# Mutations in a minibinder against a NarL/FixJ family response regulator

A phenylalanine on one of the target's strands lies at the heart of this site, between a helix rich in aliphatic and acidic residues and a set of loops. The target is a DNA-binding NarL/FixJ family response regulator from the Rhizobium/Agrobacterium group, and the sequence may represent a single domain. All structures and outcomes here are computed, and none is measured.

Target sequence: MQINDFFYLLEKKILIMDGHEGVCDASKRQFALSGVSIIGPVASVKDVSRAVSFHEPDAVIIDIRADDCDIVEIADRLDNLKIPFVFAAISTNKRDFVREGFNLNGDVAELRKITRALFLNAVSDVIP

Starting binder, 64 residues: SRERNLRLARQLYNYFKSKGYLNVSLRIVKGDDGERYYHVEAYPPADSEDRRRRPPMHVVLEAD

Here is the predicted structure of the unmutated complex.
């Protein structure tokens, strides 16, 4: 029953660009329950480009806390490849969130915001 | 770092404007924790194909 809200994620591949804290176990578990394959984490422009070419992800989540990489260059490459992406605060604590932003922190409601933005933003608003 | 976050906020603001995003803004906001944040906001253009591939952008970075 919990998977019905994430039906659009089945067999999707999501690349994580993660600079620091890693994706928490709760988020990984929810992705697995939704049928999502996680690629990464990767941390450099070259590694992102390689992962995109090899895995052909359906979407990318860019950690806004990533250090020492050119996040704008990554965004521009993804935009040119027409791969949807968001910037998110990636953390291991459900209480660590930034209001008004995207948060990948183990909270299912926050995950839903991200995945709806990536896959349902303008064309398909499929409700149960 | 604070310098990195301001630089990134400005870069993203300029990037979104250059790509034709709508209502692009960079604001300093005070969070519930009393800390200040840069908030860059941008909405995809009306072009239906670009809109399908460009989600709304909400980037929040610690200031100071």
């Amino acid at each position: 029953m919990q998977i019905n809200d994430f039906f659009y994620l089945l067999e999707k591949k999501i690349l994580i660009m993660d600079g620091h804290e890693g994706v928490c176990d709760a988020s990984k578990r929810q992705f697995a329950l939704s049928g999502v394959s996680i690629i990464g984490p990767v941390a450099s422009v070259k590694d992102v480009s390689r992962a995109v070419s090899f895995h052909e992800p359906d979407a990318v989540i860019i950690d806004i806390r990533a250090d020492d990489c050119d996040i704008v260059e990554i965004a521009d490459r993804l935009d040119n490849l027409k791969i949807p992406f968001v910037f998110a605060a990636i953390s291991t604590n459900k209480r660590d969130f930034v209001r008004e932003g995207f948060n990948l922190n183990g909270d299912v409601a926050e995950l839903r915001k991200i995945t709806r933005a990536l896959f349902l933003n303008a064309v398909s608003d499929v409700i149960p | 770092s604070r310098e990195r976050n301001l630089r990134l906020a400005r870069q993203l603001y300029n990037y979104f404007k250059s790509k034709g995003y709508l209502n692009v803004s960079l604001r300093i906001v005070k969070g519930d924790d009393g800390e200040r944040y840069y908030h860059v906001e941008a909405y995809p253009p009306a072009d239906s194909e670009d809109r399908r591939r460009r989600p709304p952008m909400h980037v929040v970075l610690e200031a100071d």

The binder lays its first helix along target Ile71, Val72, Ala75 and Asp76, while its third strand touches target Phe85, Phe87 and Val98. Each variant is built on the best design so far, called the parent, and compared with it.

## Valine 60 to leucine

The binder with this mutation is predicted to be a much weaker hit than the parent. Val60, on the third strand, packs against target Val98, whereas the leucine variant has no reliable pose. Losing a β-branched side chain, which suits strands, may contribute. The parent is kept.

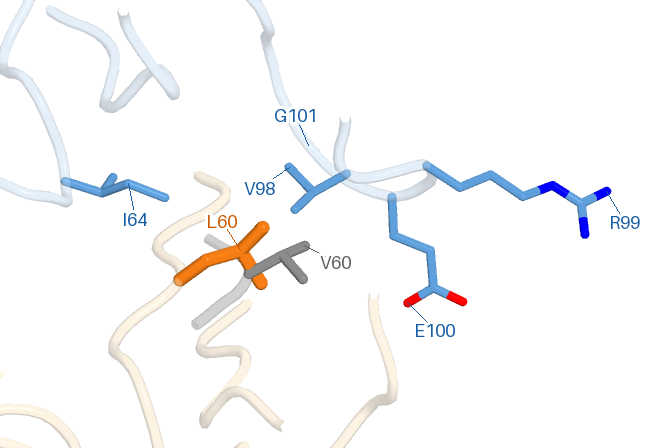
Valine 60 to leucine near target Ile64, Val98 and Glu100, with the old side chain gray, the new one orange and target residues blue. Here and below, any dashes link polar atoms that lie close in one sampled model; a bond that most other predictions lack is treated as absent in the text.

## Arginine 51 to leucine

Carrying this mutation, the binder is essentially unchanged in predicted binding. Arg51, in a loop, only grazes target Asn121, and leucine makes no lasting contact, suggesting a peripheral position. Elsewhere, binder Arg7 gains a salt bridge to target Asp68 while binder Lys19 loses one to target Asp79. The mutation is not retained.

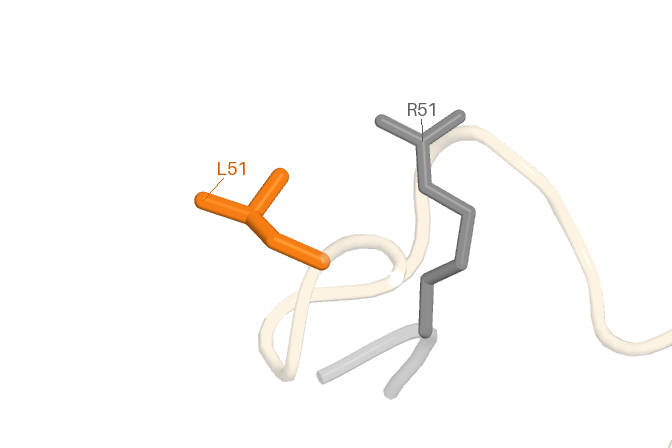
Arginine 51 to leucine, with the old binder laid onto the new pose and no target residue close enough to draw.

## Arginine 54 to threonine

Predicted affinity after this mutation stands far below the parent's. Loop residue Arg54 forms a salt bridge with target Asp79, and with threonine the binder cannot be placed confidently. A short, neutral side chain probably cannot replace that long-reaching positive charge. Arg54 stays.

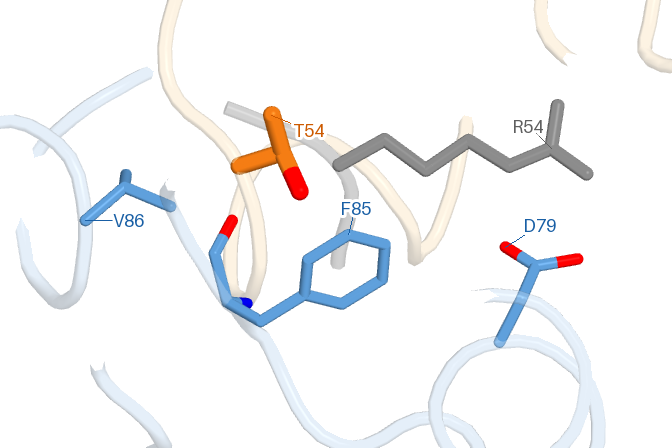
Arginine 54 to threonine near target Asp79, Phe85 and Val86, with the variant laid onto the parent's pose.

## Arginine 4 to phenylalanine and valine 60 to phenylalanine

This variant is expected to associate less readily than the parent, and it adopts a different pose. Arg4, in the first helix, hydrogen-bonds to the backbone of target Ile64 and Ala66; Phe4 instead rests on target His20 and Asp67. Phe60 exchanges target Val98 for Phe97 and Arg99, making a backbone hydrogen bond with Phe97. The new contacts apparently do not compensate, though the two effects cannot be separated. Both mutations are dropped.

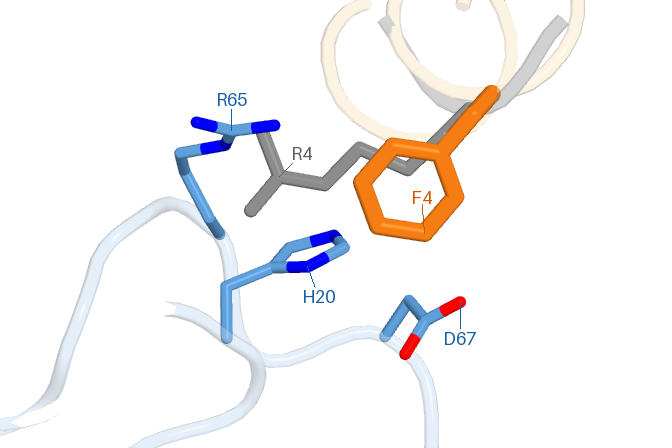
Arginine 4 to phenylalanine near target His20, Arg65 and Asp67, with the old binder laid onto the new pose.

## Lysine 19 to histidine and arginine 52 to leucine

The binder with this pair is a weaker predicted hit than the parent. Lys19, in the first helix, forms salt bridges with target Asp76 and Asp79, while the largely neutral histidine only hydrogen-bonds to Asp76. Loop position 52, previously unengaged, now packs on target Ala117 and Asn121. The pose shifts, and binder Phe16 leaves target Phe87. Lost charge pairing is a plausible cause, but it is not isolated. Neither mutation is kept.

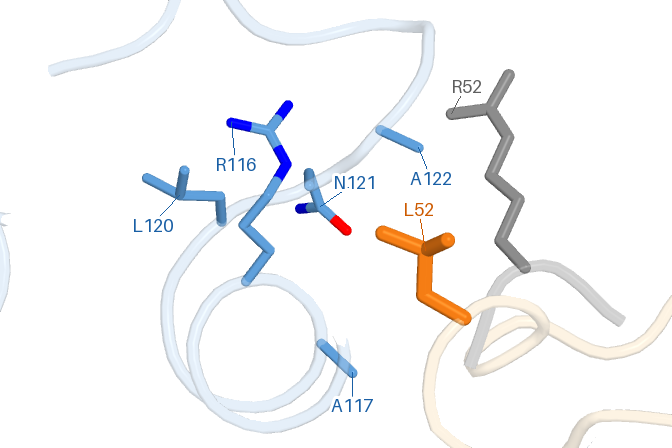
Arginine 52 to leucine near target Arg116, Ala117 and Asn121, with the old binder laid onto the new pose.

## Tyrosine 15 to methionine

Carrying this mutation, the binder is improved in predicted binding. Methionine preserves the tyrosine's packing on target Val72, Ala75 and Asp76 but gives up a hydrogen bond to the Ala75 backbone. Along the same binder helix, Arg4, Leu8 and Gln11 gain contacts with target Arg65, Ile64 and Val72, respectively, while binder Pro55 and Met57 lose some packing. The slimmer, flexible side chain may let the helix seat better. This variant becomes the parent.

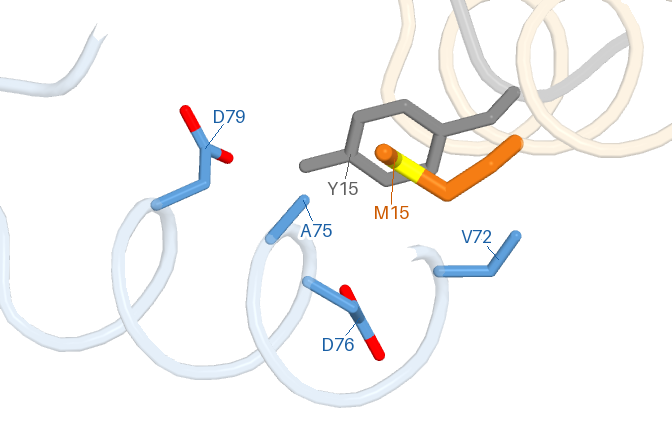
Tyrosine 15 to methionine beside target Val72, Ala75, Asp76 and Asp79.

## Leucine 8 to phenylalanine

Modelled affinity after this mutation falls far below the parent's. Leu8, in the first helix, packs on target Ile64, Asp68 and Ile71. The ring loses Ile64 and reaches target Val72 and Phe87, while binder Phe16, Tyr37 and His39 lose their contacts with target Phe87, Arg99 and Glu100. Its shape may unsettle the surrounding interface. Leu8 is retained.

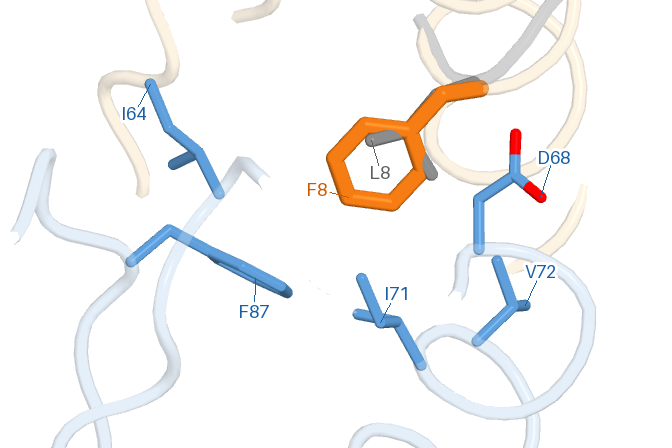
Leucine 8 to phenylalanine among target Ile64, Asp68, Ile71, Val72 and Phe87.

## Arginine 4 to lysine

This variant is predicted to associate much less readily than the parent. Arg4 hydrogen-bonds to the backbone of target Ile64 and Ala66 and packs on Arg65, but lysine merely brushes Ala66 and Asp67. Binder Leu8, Gln11 and Met15 also lose packing, although Pro55 and Met57 regain some. Because the charge is conserved, the guanidinium group's hydrogen-bonding geometry seems to matter. The parent is kept.

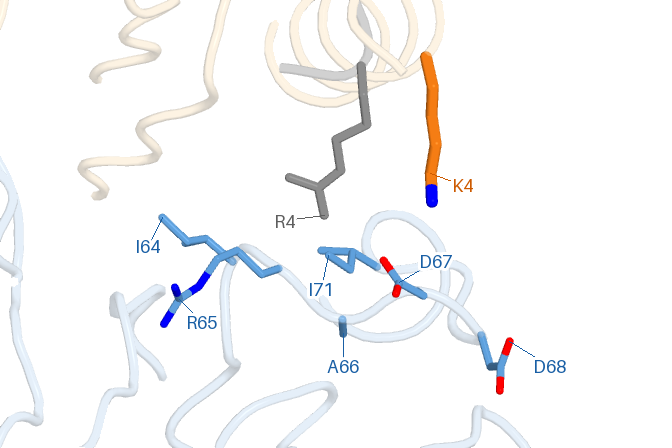
Arginine 4 to lysine beside target Ile64, Arg65, Ala66 and Asp67.

## Histidine 58 to proline

The binder with this mutation is computed to be a weaker hit than the parent. Both side chains pack on target Phe102, but only histidine hydrogen-bonds to the backbone of target Glu100. Proline also lacks an amide hydrogen and may distort the third strand, consistent with the contacts lost at binder Phe16, Tyr37 and His39. His58 stays.

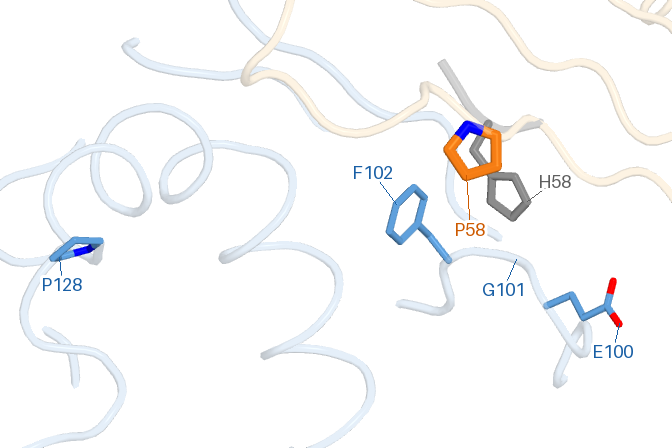
Histidine 58 to proline near target Glu100, Gly101 and Phe102.

## Aspartate 33 to glutamate, proline 55 to alanine and leucine 61 to lysine

Carrying these mutations, the binder is severely impaired in predicted binding and has no dependable pose. In the parent, loop residue Asp33 pairs with target Arg99, Pro55 grazes target Ala117, and Leu61 on the third strand packs on target Ile64. Placing a charge at that hydrophobic contact is a likely liability, though any of the mutations could contribute. All are discarded.

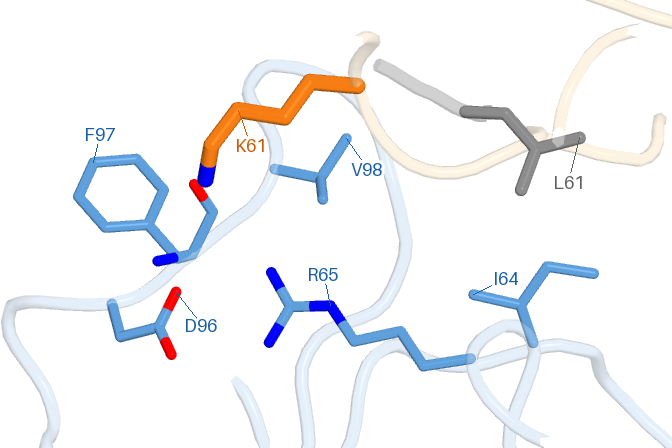
Leucine 61 to lysine near target Ile64, Phe97 and Val98, with the variant laid onto the parent's pose.

## Leucine 8 to methionine and glutamate 62 to serine

Expected affinity after this pair stands far below the parent's. Met8 touches the same target residues as leucine: Ile64, Asp68 and Ile71. On the third strand, serine loses the packing of Glu62 against target Val98, while binder Pro55 gains a contact with target Pro84. These modest differences do not readily explain so large a drop. The parent is unchanged.

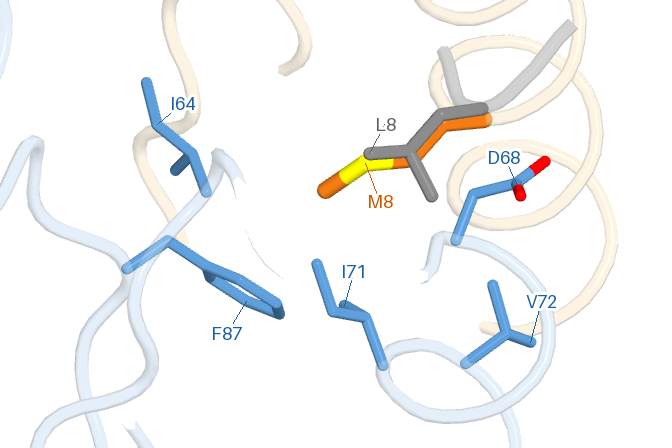
Leucine 8 to methionine among target Ile64, Asp68, Ile71, Val72 and Phe87.

## Proline 55 to histidine and methionine 57 to histidine

This variant is predicted to associate more readily than the parent. Where Pro55 only skims target Ala117, His55 packs on target Pro84 and hydrogen-bonds to the backbone of Ala117 and Leu118. His57, on the third strand, keeps methionine's contact with target Phe85. Binder His58 loses its hydrogen bond to target Glu100, and binder Val59 leaves target Ile64. Imidazole's ability to both pack and hydrogen-bond may help, but neither mutation is tested alone. Both are carried forward.

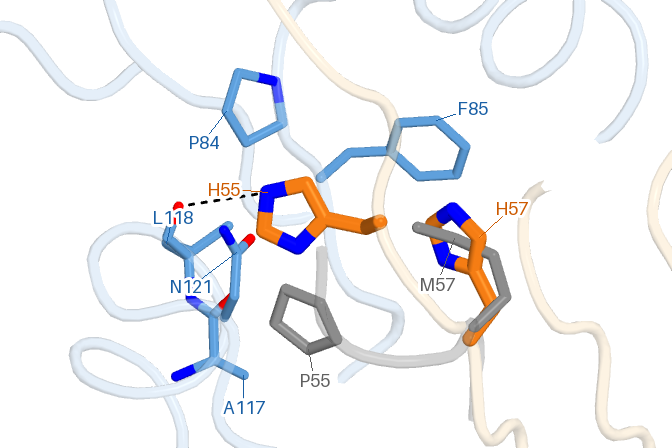
Proline 55 to histidine and methionine 57 to histidine near target Pro84, Phe85, Ala117 and Leu118, with the old binder laid onto the new pose.

## Arginine 4 to histidine and arginine 27 to phenylalanine

The binder with this pair is a far weaker predicted hit than the parent, and its placement is uncertain. Arg27, on the first strand, has no stable target contact to lose, whereas Arg4 hydrogen-bonds to the backbone of target Ile64 and Ala66. The lysine result points toward position 4, although an effect of Phe27 cannot be excluded. Both arginines stay.

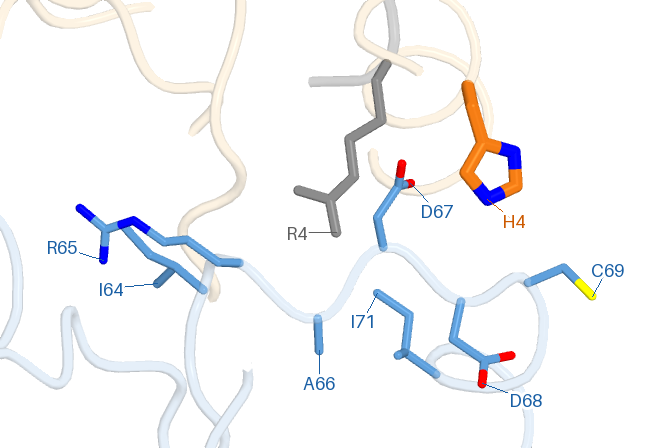
Arginine 4 to histidine beside target Ile64, Arg65, Ala66 and Asp68.

## Glutamine 11 to methionine, serine 18 to arginine and lysine 30 to arginine

Carrying these mutations, the binder shows improved predicted binding. In the first helix, Met11 extends glutamine's packing on target Val72 to Asp68 and Cys69, and Arg18 forms a salt bridge with target Asp76 that serine could not. Position 30, on the first strand, remains unengaged. Binder Asp47 gains a salt bridge to target Lys82, while binder Leu8 leaves target Ile64. Broader packing and added charge pairing suit this helix, though their shares are unknown. This variant becomes the parent.

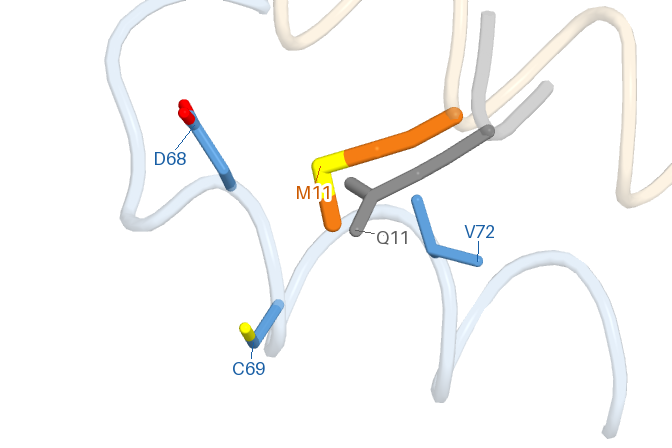
Glutamine 11 to methionine against target Asp68, Cys69 and Val72.

## Arginine 7 to threonine and glutamate 41 to methionine

Computed affinity after this pair stands below the parent's. Arg7, in the first helix, forms a salt bridge with target Asp68, which threonine scarcely reaches. Position 41, on the second strand, has no lasting contact in either form. Binder Asp47 and Arg54 also lose salt bridges to target Lys82 and Asp79, and new packing by binder Asp32 and His55 apparently does not offset this. Neither mutation is adopted.

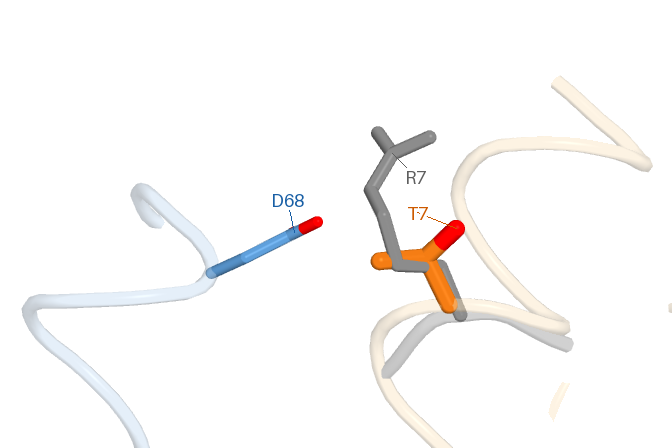
Arginine 7 to threonine beside target Asp68.

## Leucine 12 to tyrosine, lysine 19 to histidine and histidine 39 to tyrosine

This variant is expected to associate far less readily than the parent, and no trustworthy pose emerges. In the parent, helix residue Leu12 packs on target Val72 and Phe87, Lys19 engages target Asp76, Asp79 and Asn80, and His39 on the second strand touches target Glu100. Crowding by Tyr12 and the loss of Lys19's charge are both plausible, unseparated causes. The parent is kept.

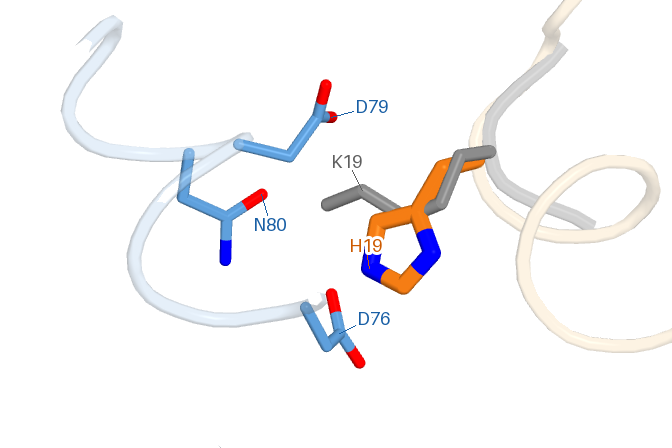
Lysine 19 to histidine near target Asp76, Asp79 and Asn80, with the variant laid onto the parent's pose.

## The final design and what the target favors

The best design carries Met11, Met15, Arg18, Arg30, His55 and His57. It is predicted to bind far better than the starting binder, with a confidently modelled interface.

Final binder: SRERNLRLARMLYNMFKRKGYLNVSLRIVRGDDGERYYHVEAYPPADSEDRRRRHPHHVVLEAD

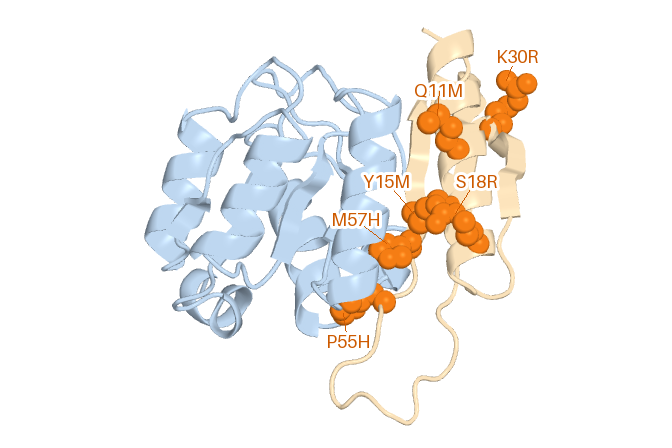
The final complex, with the target pale blue, the binder pale orange and side chains that differ from the start as orange spheres.

The predictions favor a binder helix with aliphatic side chains, Leu8, Met11, Leu12 and Met15, over target Ile71, Val72 and Ala75, and with Leu12 and Phe16 on target Phe87. Long basic residues flank this core: binder Arg4 at the backbone of target Ile64 and Ala66, Arg7 at target Asp68, and Arg18, Lys19 and Arg54 at target Asp76 and Asp79. In the binder's loops, aspartates 32 and 33 meet target Arg99, aspartates 47 and 50 meet target Lys82, and His55 rests on target Pro84. The third strand contributes His57, Val59, Val60 and Leu61 against target Phe85, Phe87, Val98 and Ile64, respectively.

The predictions disfavor phenylalanine at binder position 8, proline at 58 and removal of the basic residues that meet the target's aspartates, although only Arg54 among those was changed alone. Even conservative substitutions, lysine for Arg4 or leucine for Val60, carry a large predicted cost.